Engineer: The site on our target, a Roadblock/LAMTOR2 domain-containing protein from Erysiphaceae, mixes greasy side chains, charged groups and a strand edge. How does a 77-residue minibinder cover the grease without stranding polar groups?

The target is: MATTSNVSSIVTETMQRLSSKSSVIATIAIDRKTSTVLASSGQTGVFQFSKATTNAPAPNSSNESPPPTTSNITEFAVKIWDYVNNSLKMILDIDQEDDLKLLRVRTKKYELVIVPDNNYIFVVAHEIRP

The starting binder is: QIYVDYEFDFEGKKYYGFEIGEGDPDEPGEDDVYVYIYLNSKPTPKKLKKYFKKFKKLNKKYLDLFPDEKLREIISN

The predicted pose of the binder on its target:
């Protein structure tokens, strides 16, 4: 069980509620202002890119560094944060009275529910049953 | 085409929005991704067309974010 001593009670309670559902594979809380990971639960390995489009170099030698799990979650969180911000900007450009309430990303086997607010972004990975 | 999903229940709240995707969501391919965007209110048809055009372009930048193959492997364990 991973815990952080400085996480607000709102994040802790929300994470507990979101992660208690049987279809939930993993949950992550992201700081809305800084894009940092505040908390995570479940099988967080799902929060990764399929392509390594990060700053990982293409080394031409025997040097190999193992990919850190924390780094993968951090890169995922930045990408989600960026997506939320760009989505909101696009919405406000069309009508400044509109607001983004939820994003849902669905693939063949799973779905991510992304819930932004003024303080946080919560991401929940759900299993889609055939 | 524009697919509209006006209702999604999450955490006891109802959300209204629209779908951006290519292909058939009932028969998705291995790499297909469908994005649903939910707003504070139902968009008018005119505004919906504007959202669809802009989000279709934006979402192409993020299609690689959620590959089905990686999650399938984790679920199989």
């Amino acid at each position: 069980m991973a815990t952080t001593s400085n996480v607000s009670s709102i994040v802790t309670e929300t994470m507990q509620r979101l992660s208690s559902k049987s279809s939930v594979i993993a949950t992550i809380a992201i700081d809305r202002k800084t894009s940092t990971v505040l908390a995570s639960s479940g099988q967080t390995g799902v929060f990764q890119f399929s392509k390594a489009t990060t700053n990982a170099p293409a080394p031409n030698s025997s040097n190999e560094s193992p990919p850190p799990t924390t780094s993968n979650i951090t890169e995922f969180a930045v990408k989600i944060w960026d997506y939320v911000n760009n989505s909101l900007k696009m919405i406000l450009d069309i009508d400044q009275e509109d607001d983004l309430k939820l994003l849902r990303v669905r693939t063949k086997k799973y779905e991510l529910v992304i819930v932004p607010d003024n303080n946080y972004i919560f991401v929940v990975a759900h299993e889609i049953r055939p | 085409q524009i697919y509209v999903d006006y209702e999604f229940d999450f955490e006891g709240k109802k959300y209204y929005g629209f779908e951006i995707g290519e292909g058939d969501p009932d028969e998705p391919g291995e790499d297909d991704v469908y994005v649903y965007i939910y707003l504070n209110s139902k968009p008018t048809p005119k505004k919906l067309k504007k959202y669809f055009k802009k989000f279709k372009k934006l979402n192409k930048k993020y299609l690689d974010l959620f590959p089905d193959e990686k999650l399938r492997e984790i679920i199989s364990n």

Analyst: It pairs its second strand with that edge and lays its first helix against a target helix. All structures and outcomes here are computed, not measured.

Engineer: Take binder leucine 65 to tryptophan and lysine 70 to threonine. The leucine touches target Phe76, Lys79 and Ile80, the lysine Gln48. Harmful or helpful?

Analyst: Neither, in the prediction. Trp65 trades Phe76 and Ile80 for Phe49 and Lys51, perhaps an even exchange, and Thr70 keeps Gln48. The start remains the incumbent, and only improvements carry forward.

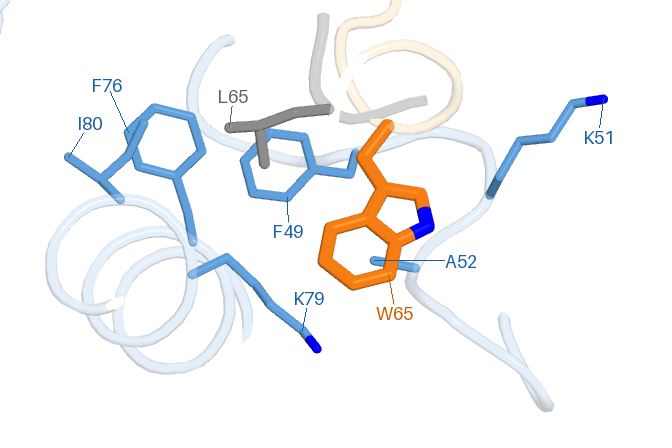
Leucine 65 to tryptophan near target Phe49 and Phe76, with old side chains gray, new ones orange and target residues blue. The close-ups each come from a single predicted structure, whose polar contacts are dashed; only those that persist from model to model count as bonds in the text.

Engineer: Isoleucine 37 to threonine and aspartate 68 to phenylalanine alter contacts with target Leu103 and Thr107, respectively. Is stronger binding predicted?

Analyst: No, it appears comparable. Thr37 keeps Leu103 and Phe68 adds Val105 and Leu112, but losses along the binder's first helix may offset that.

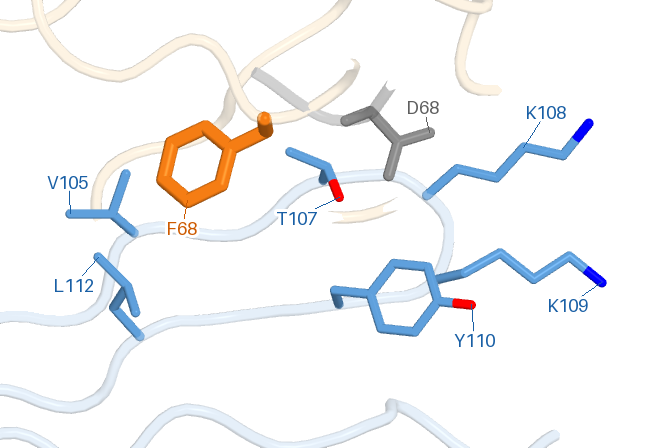
Aspartate 68 to phenylalanine beside target Val105, Thr107 and Leu112.

Engineer: Now glycine 29 to glutamine and tyrosine 36 to valine. The glycine grazes target Lys108; the tyrosine pairs with Arg104's backbone and leans on Arg104 and Arg106. True or false: mutant and incumbent bind about equally?

Analyst: False; the mutant is predicted to bind better and becomes the incumbent. Val36 keeps the pairing, Gln29's backbone bonds to Arg106, and binder Pro25 and Tyr34 gain hydrogen bonds to Arg104. Removing the ring may give that arginine room.

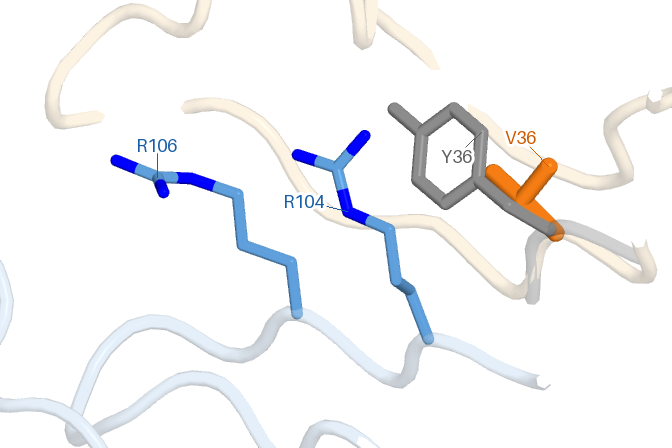
Tyrosine 36 to valine beside target Arg104 and Arg106.

Engineer: Consider valine 33 to leucine, tyrosine 34 to phenylalanine and leucine 65 to phenylalanine. The valine touches target Thr107, the tyrosine bonds to Arg104 and Glu111, and the leucine sits by Phe76. Does this improve or spoil binding?

Analyst: It spoils modelled binding. Phe65 adds Phe49, but Leu33 loses Thr107, and Phe34, lacking a hydroxyl, loses both side-chain bonds. That lost polar anchor is a plausible cause.

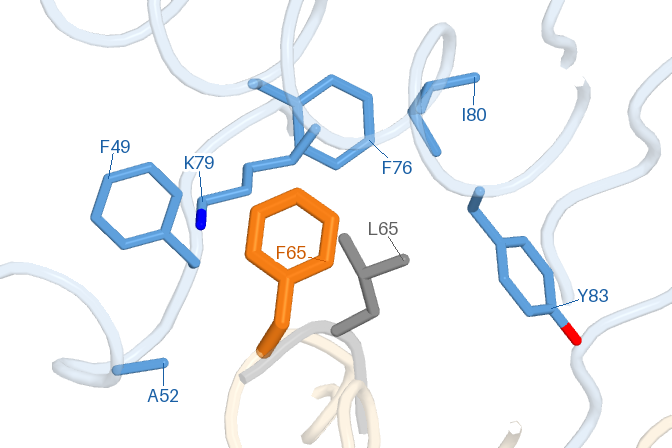
Leucine 65 to phenylalanine among target Phe49, Phe76 and Ile80.

Engineer: Would you expect phenylalanine 10 to tryptophan, tyrosine 62 to tryptophan and phenylalanine 66 to valine to help? The originals respectively touch target Leu18 and Val115, bond to Asp82 and Asn86, and cover Val105.

Analyst: No, they should hinder engagement. Trp10 keeps its contacts, but Trp62 loses both bonds, Val66 leaves Val105 and the pose shifts. Either loss could be responsible.

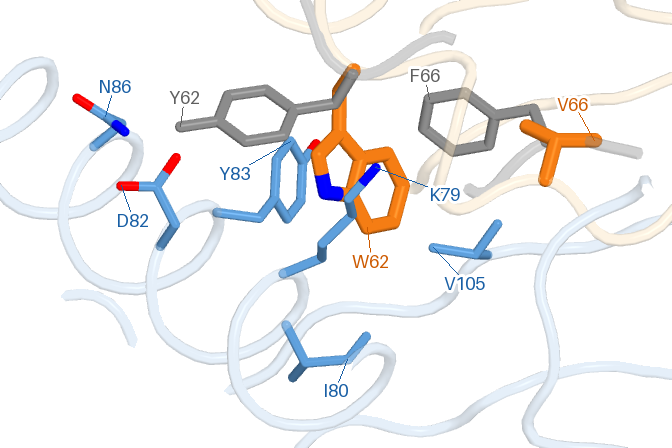
Tyrosine 62 to tryptophan and phenylalanine 66 to valine near target Asp82, Asn86 and Val105.

Engineer: Glutamate 11 to isoleucine and leucine 65 to arginine replace a salt bridge to target Arg17 and packing around Phe76. Helpful or harmful?

Analyst: Neither, by prediction. Ile11 only brushes Val115, while Arg65 meets Phe49 and bonds to Ser50 through its backbone, despite Lys79's like charge nearby. Neither original contact seems essential.

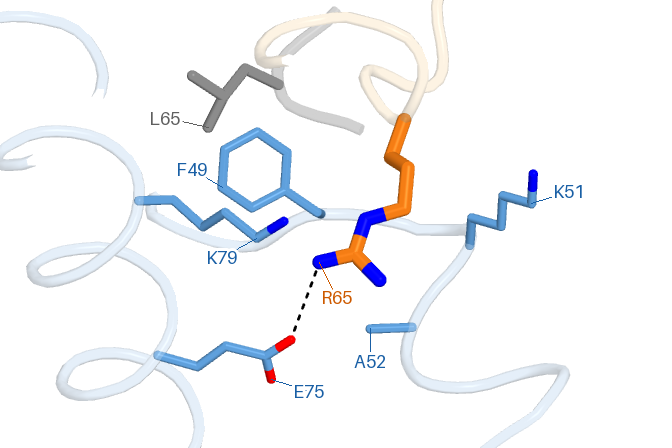
Leucine 65 to arginine near target Phe49 and Lys79, with the old binder overlaid on the new pose.

Engineer: Take glutamate 30 to proline, asparagine 59 to histidine and phenylalanine 66 to tyrosine. The glutamate skims target Arg106 and Pro130, the asparagine bonds to Tyr83, and the phenylalanine covers Val105. Is this predicted to bind more strongly?

Analyst: No, more weakly. Pro30 makes little contact, His59 and Tyr66 both bond to Tyr83, and binder Tyr34 loses Glu111. Burying an extra hydroxyl may cost more than its bond repays.

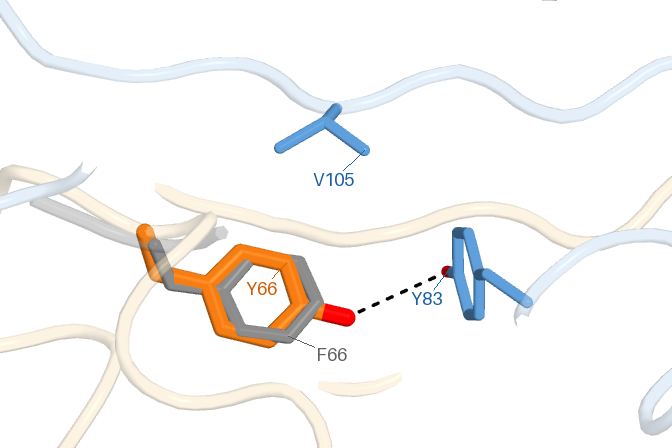
Phenylalanine 66 to tyrosine beside target Tyr83 and Val105.

Engineer: Glutamine 29 to aspartate and valine 36 to tyrosine affect backbone bonds to target Arg106 and Arg104, respectively. I claim this matches the incumbent.

Analyst: False; predicted binding is worse. Asp29 loses steady contact, and although Tyr36 still pairs, binder Pro25 loses Arg104. This fits the idea that a ring crowds the site.

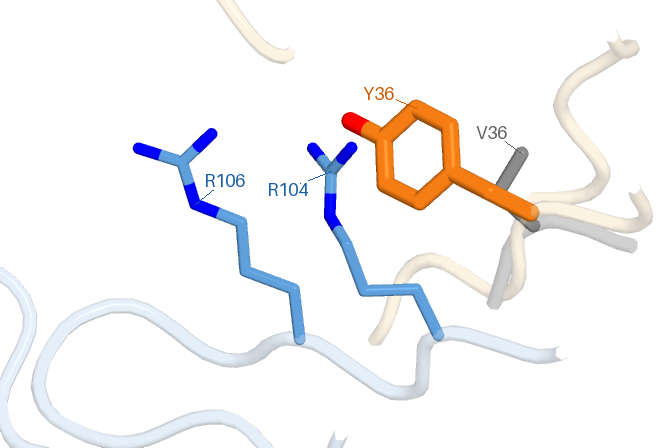
Valine 36 to tyrosine beside target Arg104 and Arg106.

Engineer: What do phenylalanine 8 to leucine and glutamine 29 to glycine do to binding? The ring rests on target Leu102 and Arg104; the glutamine's backbone bonds to Arg106.

Analyst: Little, in the model. Leu8 retains Leu102, and Gly29 makes the same backbone bond. That suggests the earlier gain owed more to Val36 than to Gln29.

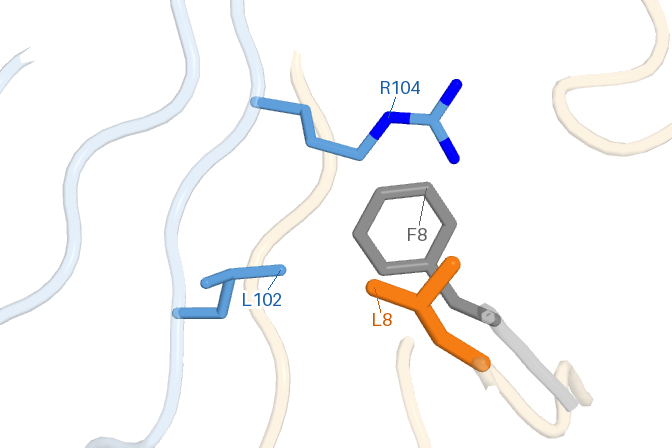
Phenylalanine 8 to leucine near target Leu102 and Arg104.

Engineer: Should aspartate 5 to alanine, phenylalanine 55 to valine and aspartate 64 to leucine help? The first has no steady contact, the second touches target Met90 and Leu103, and the third meets Phe49 and Ser50.

Analyst: No, they are expected to hinder binding. Ala5 stays clear, Val55 loses Leu103, and Leu64 loses the backbone bond to Ser50. Valine may underfill the greasy gap between the target's helix and strand.

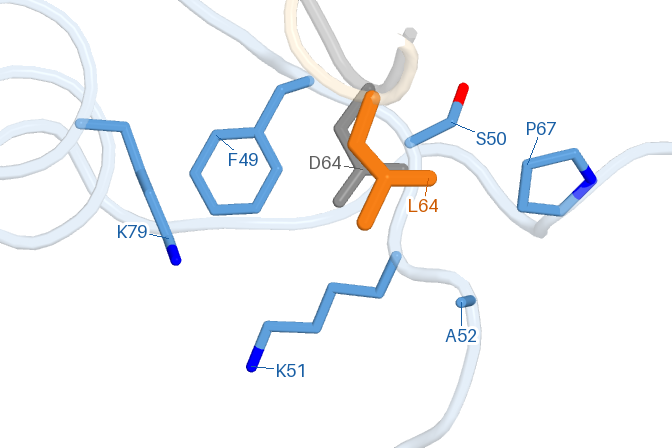
Aspartate 64 to leucine near target Phe49 and Ser50.

Engineer: Valine 35 to isoleucine and leucine 58 to phenylalanine enlarge residues touching target Val105, and Asn86 and Ser87, respectively. Harmful or helpful?

Analyst: Neither, the prediction says. Ile35 keeps Val105 and Phe58 adds Tyr83 and Met90, but binder Ile37 loses Ile91 and Leu100. The bulk seems merely to redistribute packing.

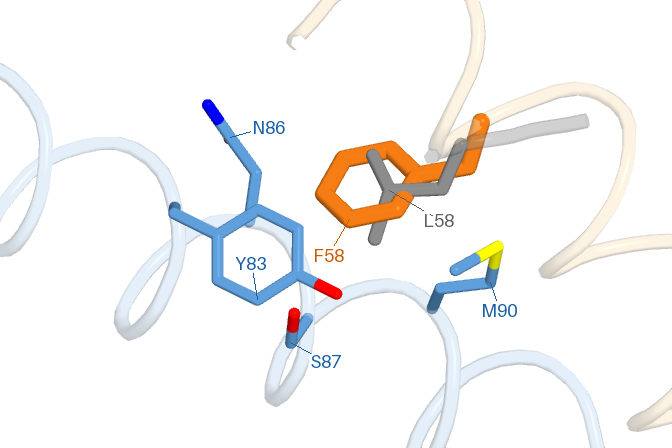
Leucine 58 to phenylalanine against target Tyr83, Asn86, Ser87 and Met90.

Engineer: With valine 35 to threonine and phenylalanine 66 to leucine, both originals touch target Val105. Does predicted binding strengthen?

Analyst: No, it weakens. Leu66 holds Val105, but Thr35 hardly reaches it and the pose moves. A hydroxyl probably suits this nonpolar spot poorly, though the missing ring could also matter.

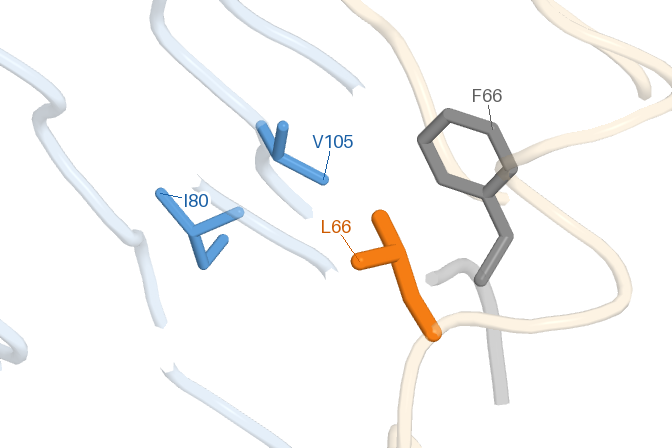
Phenylalanine 66 to leucine near target Ile80 and Val105, with the old binder overlaid on the new pose.

Engineer: Consider tyrosine 38 to lysine and leucine 65 to isoleucine. The tyrosine pairs with target Lys101 and Leu102 and bonds to Arg104; the leucine sits by Phe76. Equal to the incumbent, true or false?

Analyst: False; computed binding is worse. Ile65 swaps Phe76 for Phe49. Lys38 keeps the pairing but replaces a hydrogen bond with positive charge beside Arg104, the likelier culprit.

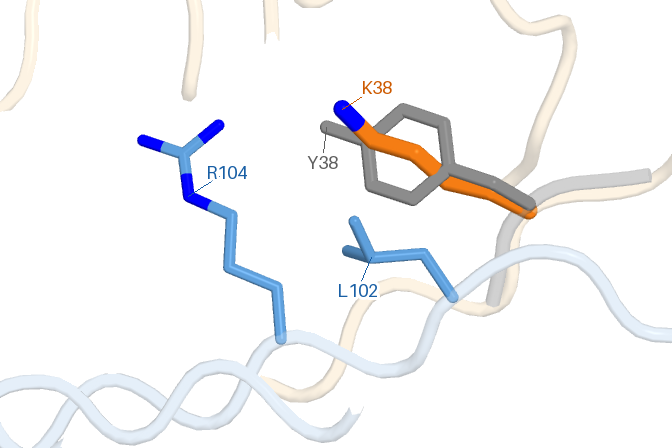
Tyrosine 38 to lysine beside target Leu102 and Arg104.

Engineer: Do valine 36 to alanine and leucine 39 to arginine improve or spoil things? The valine pairs with target Arg104, and the leucine touches Ile91.

Analyst: Predicted binding holds level. Ala36 still pairs, consistent with a small residue sufficing. Arg39 keeps Ile91, presumably through its hydrocarbon stem, and reaches Asp98.

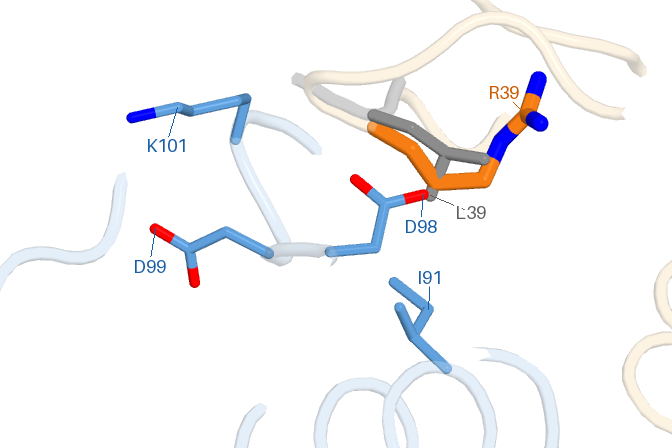
Leucine 39 to arginine near target Ile91 and Asp98.

Engineer: Would you expect help from phenylalanine 55 to methionine, aspartate 64 to glutamine and leucine 71 to glutamate? The originals respectively touch target Met90 and Leu103, meet Phe49 and Ser50, and graze Val105.

Analyst: No, modelled engagement suffers. Met55 trades Leu103 for Ser87, Gln64 loses its Ser50 bond, and Glu71 only skims Lys108. Positions 55 and 64 again change together, so either could explain it.

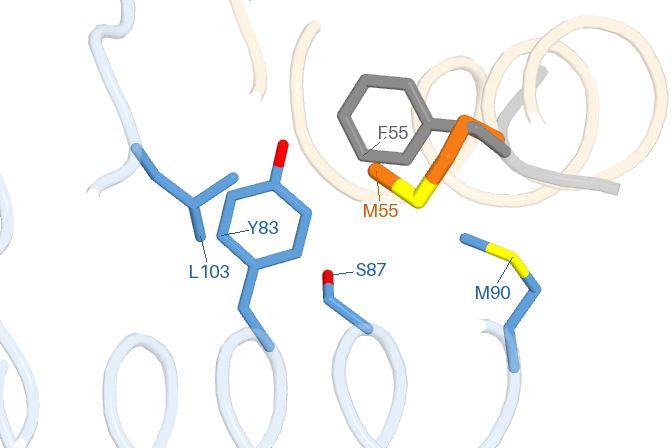
Phenylalanine 55 to methionine near target Ser87, Met90 and Leu103.

Engineer: Take phenylalanine 8 to isoleucine, glutamate 30 to proline and lysine 54 to leucine. The ring touches target Leu102 and Arg104, the glutamate skims Pro130, and the lysine lies on Met90 and Ile94. Harmful or helpful?

Analyst: Helpful, in the prediction, making this the incumbent. Ile8 loses steady contact, Pro30 settles against Pro130, and Leu54 covers the same greasy pair without a charge, which plausibly suits it better. Pro30 also appeared in a weaker mutant, and no change here is isolated.

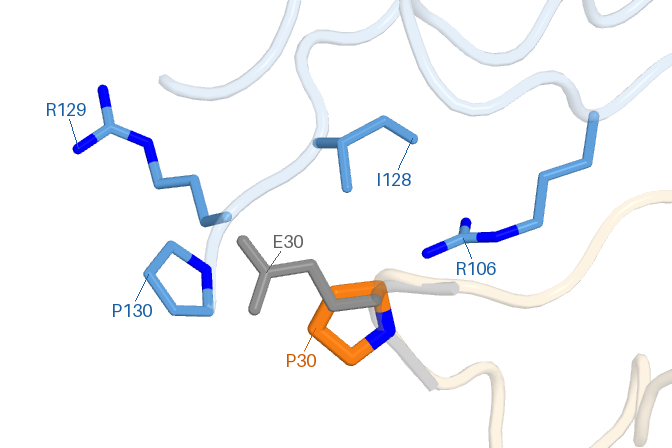
Glutamate 30 to proline near target Arg106 and Pro130.

Engineer: Which design comes out best?

Analyst: That one, carrying Ile8, Gln29, Pro30, Val36 and Leu54. It is predicted to bind far better than the start, with a confidently modelled interface.

Its sequence is: QIYVDYEIDFEGKKYYGFEIGEGDPDEPQPDDVYVVIYLNSKPTPKKLKKYFKLFKKLNKKYLDLFPDEKLREIISN

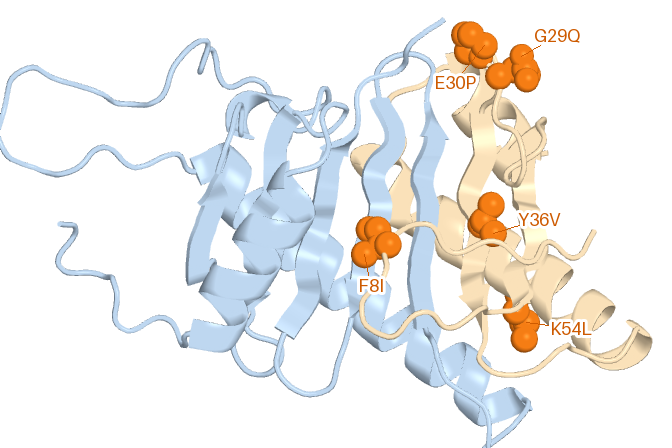
The final complex, target pale blue and binder pale orange, with side chains differing from the start as orange spheres.

Engineer: What does this target want from a binder?

Analyst: The predictions favor a strand paired along target Lys101 to Arg106, with binder Tyr34 and Tyr38 bonding to Arg104 and a small residue at 36. They favor nonpolar side chains at binder 35 and 54, phenylalanine at 55 and 66, and Tyr62 bonding to target Asp82 and Asn86, with Asp64 retained nearby. Binder positions 8 and 65 look more forgiving. They disfavor bulk at 36, positive charge at 38 and hydroxyls beside target Val105, though each preference is inferred from combined changes.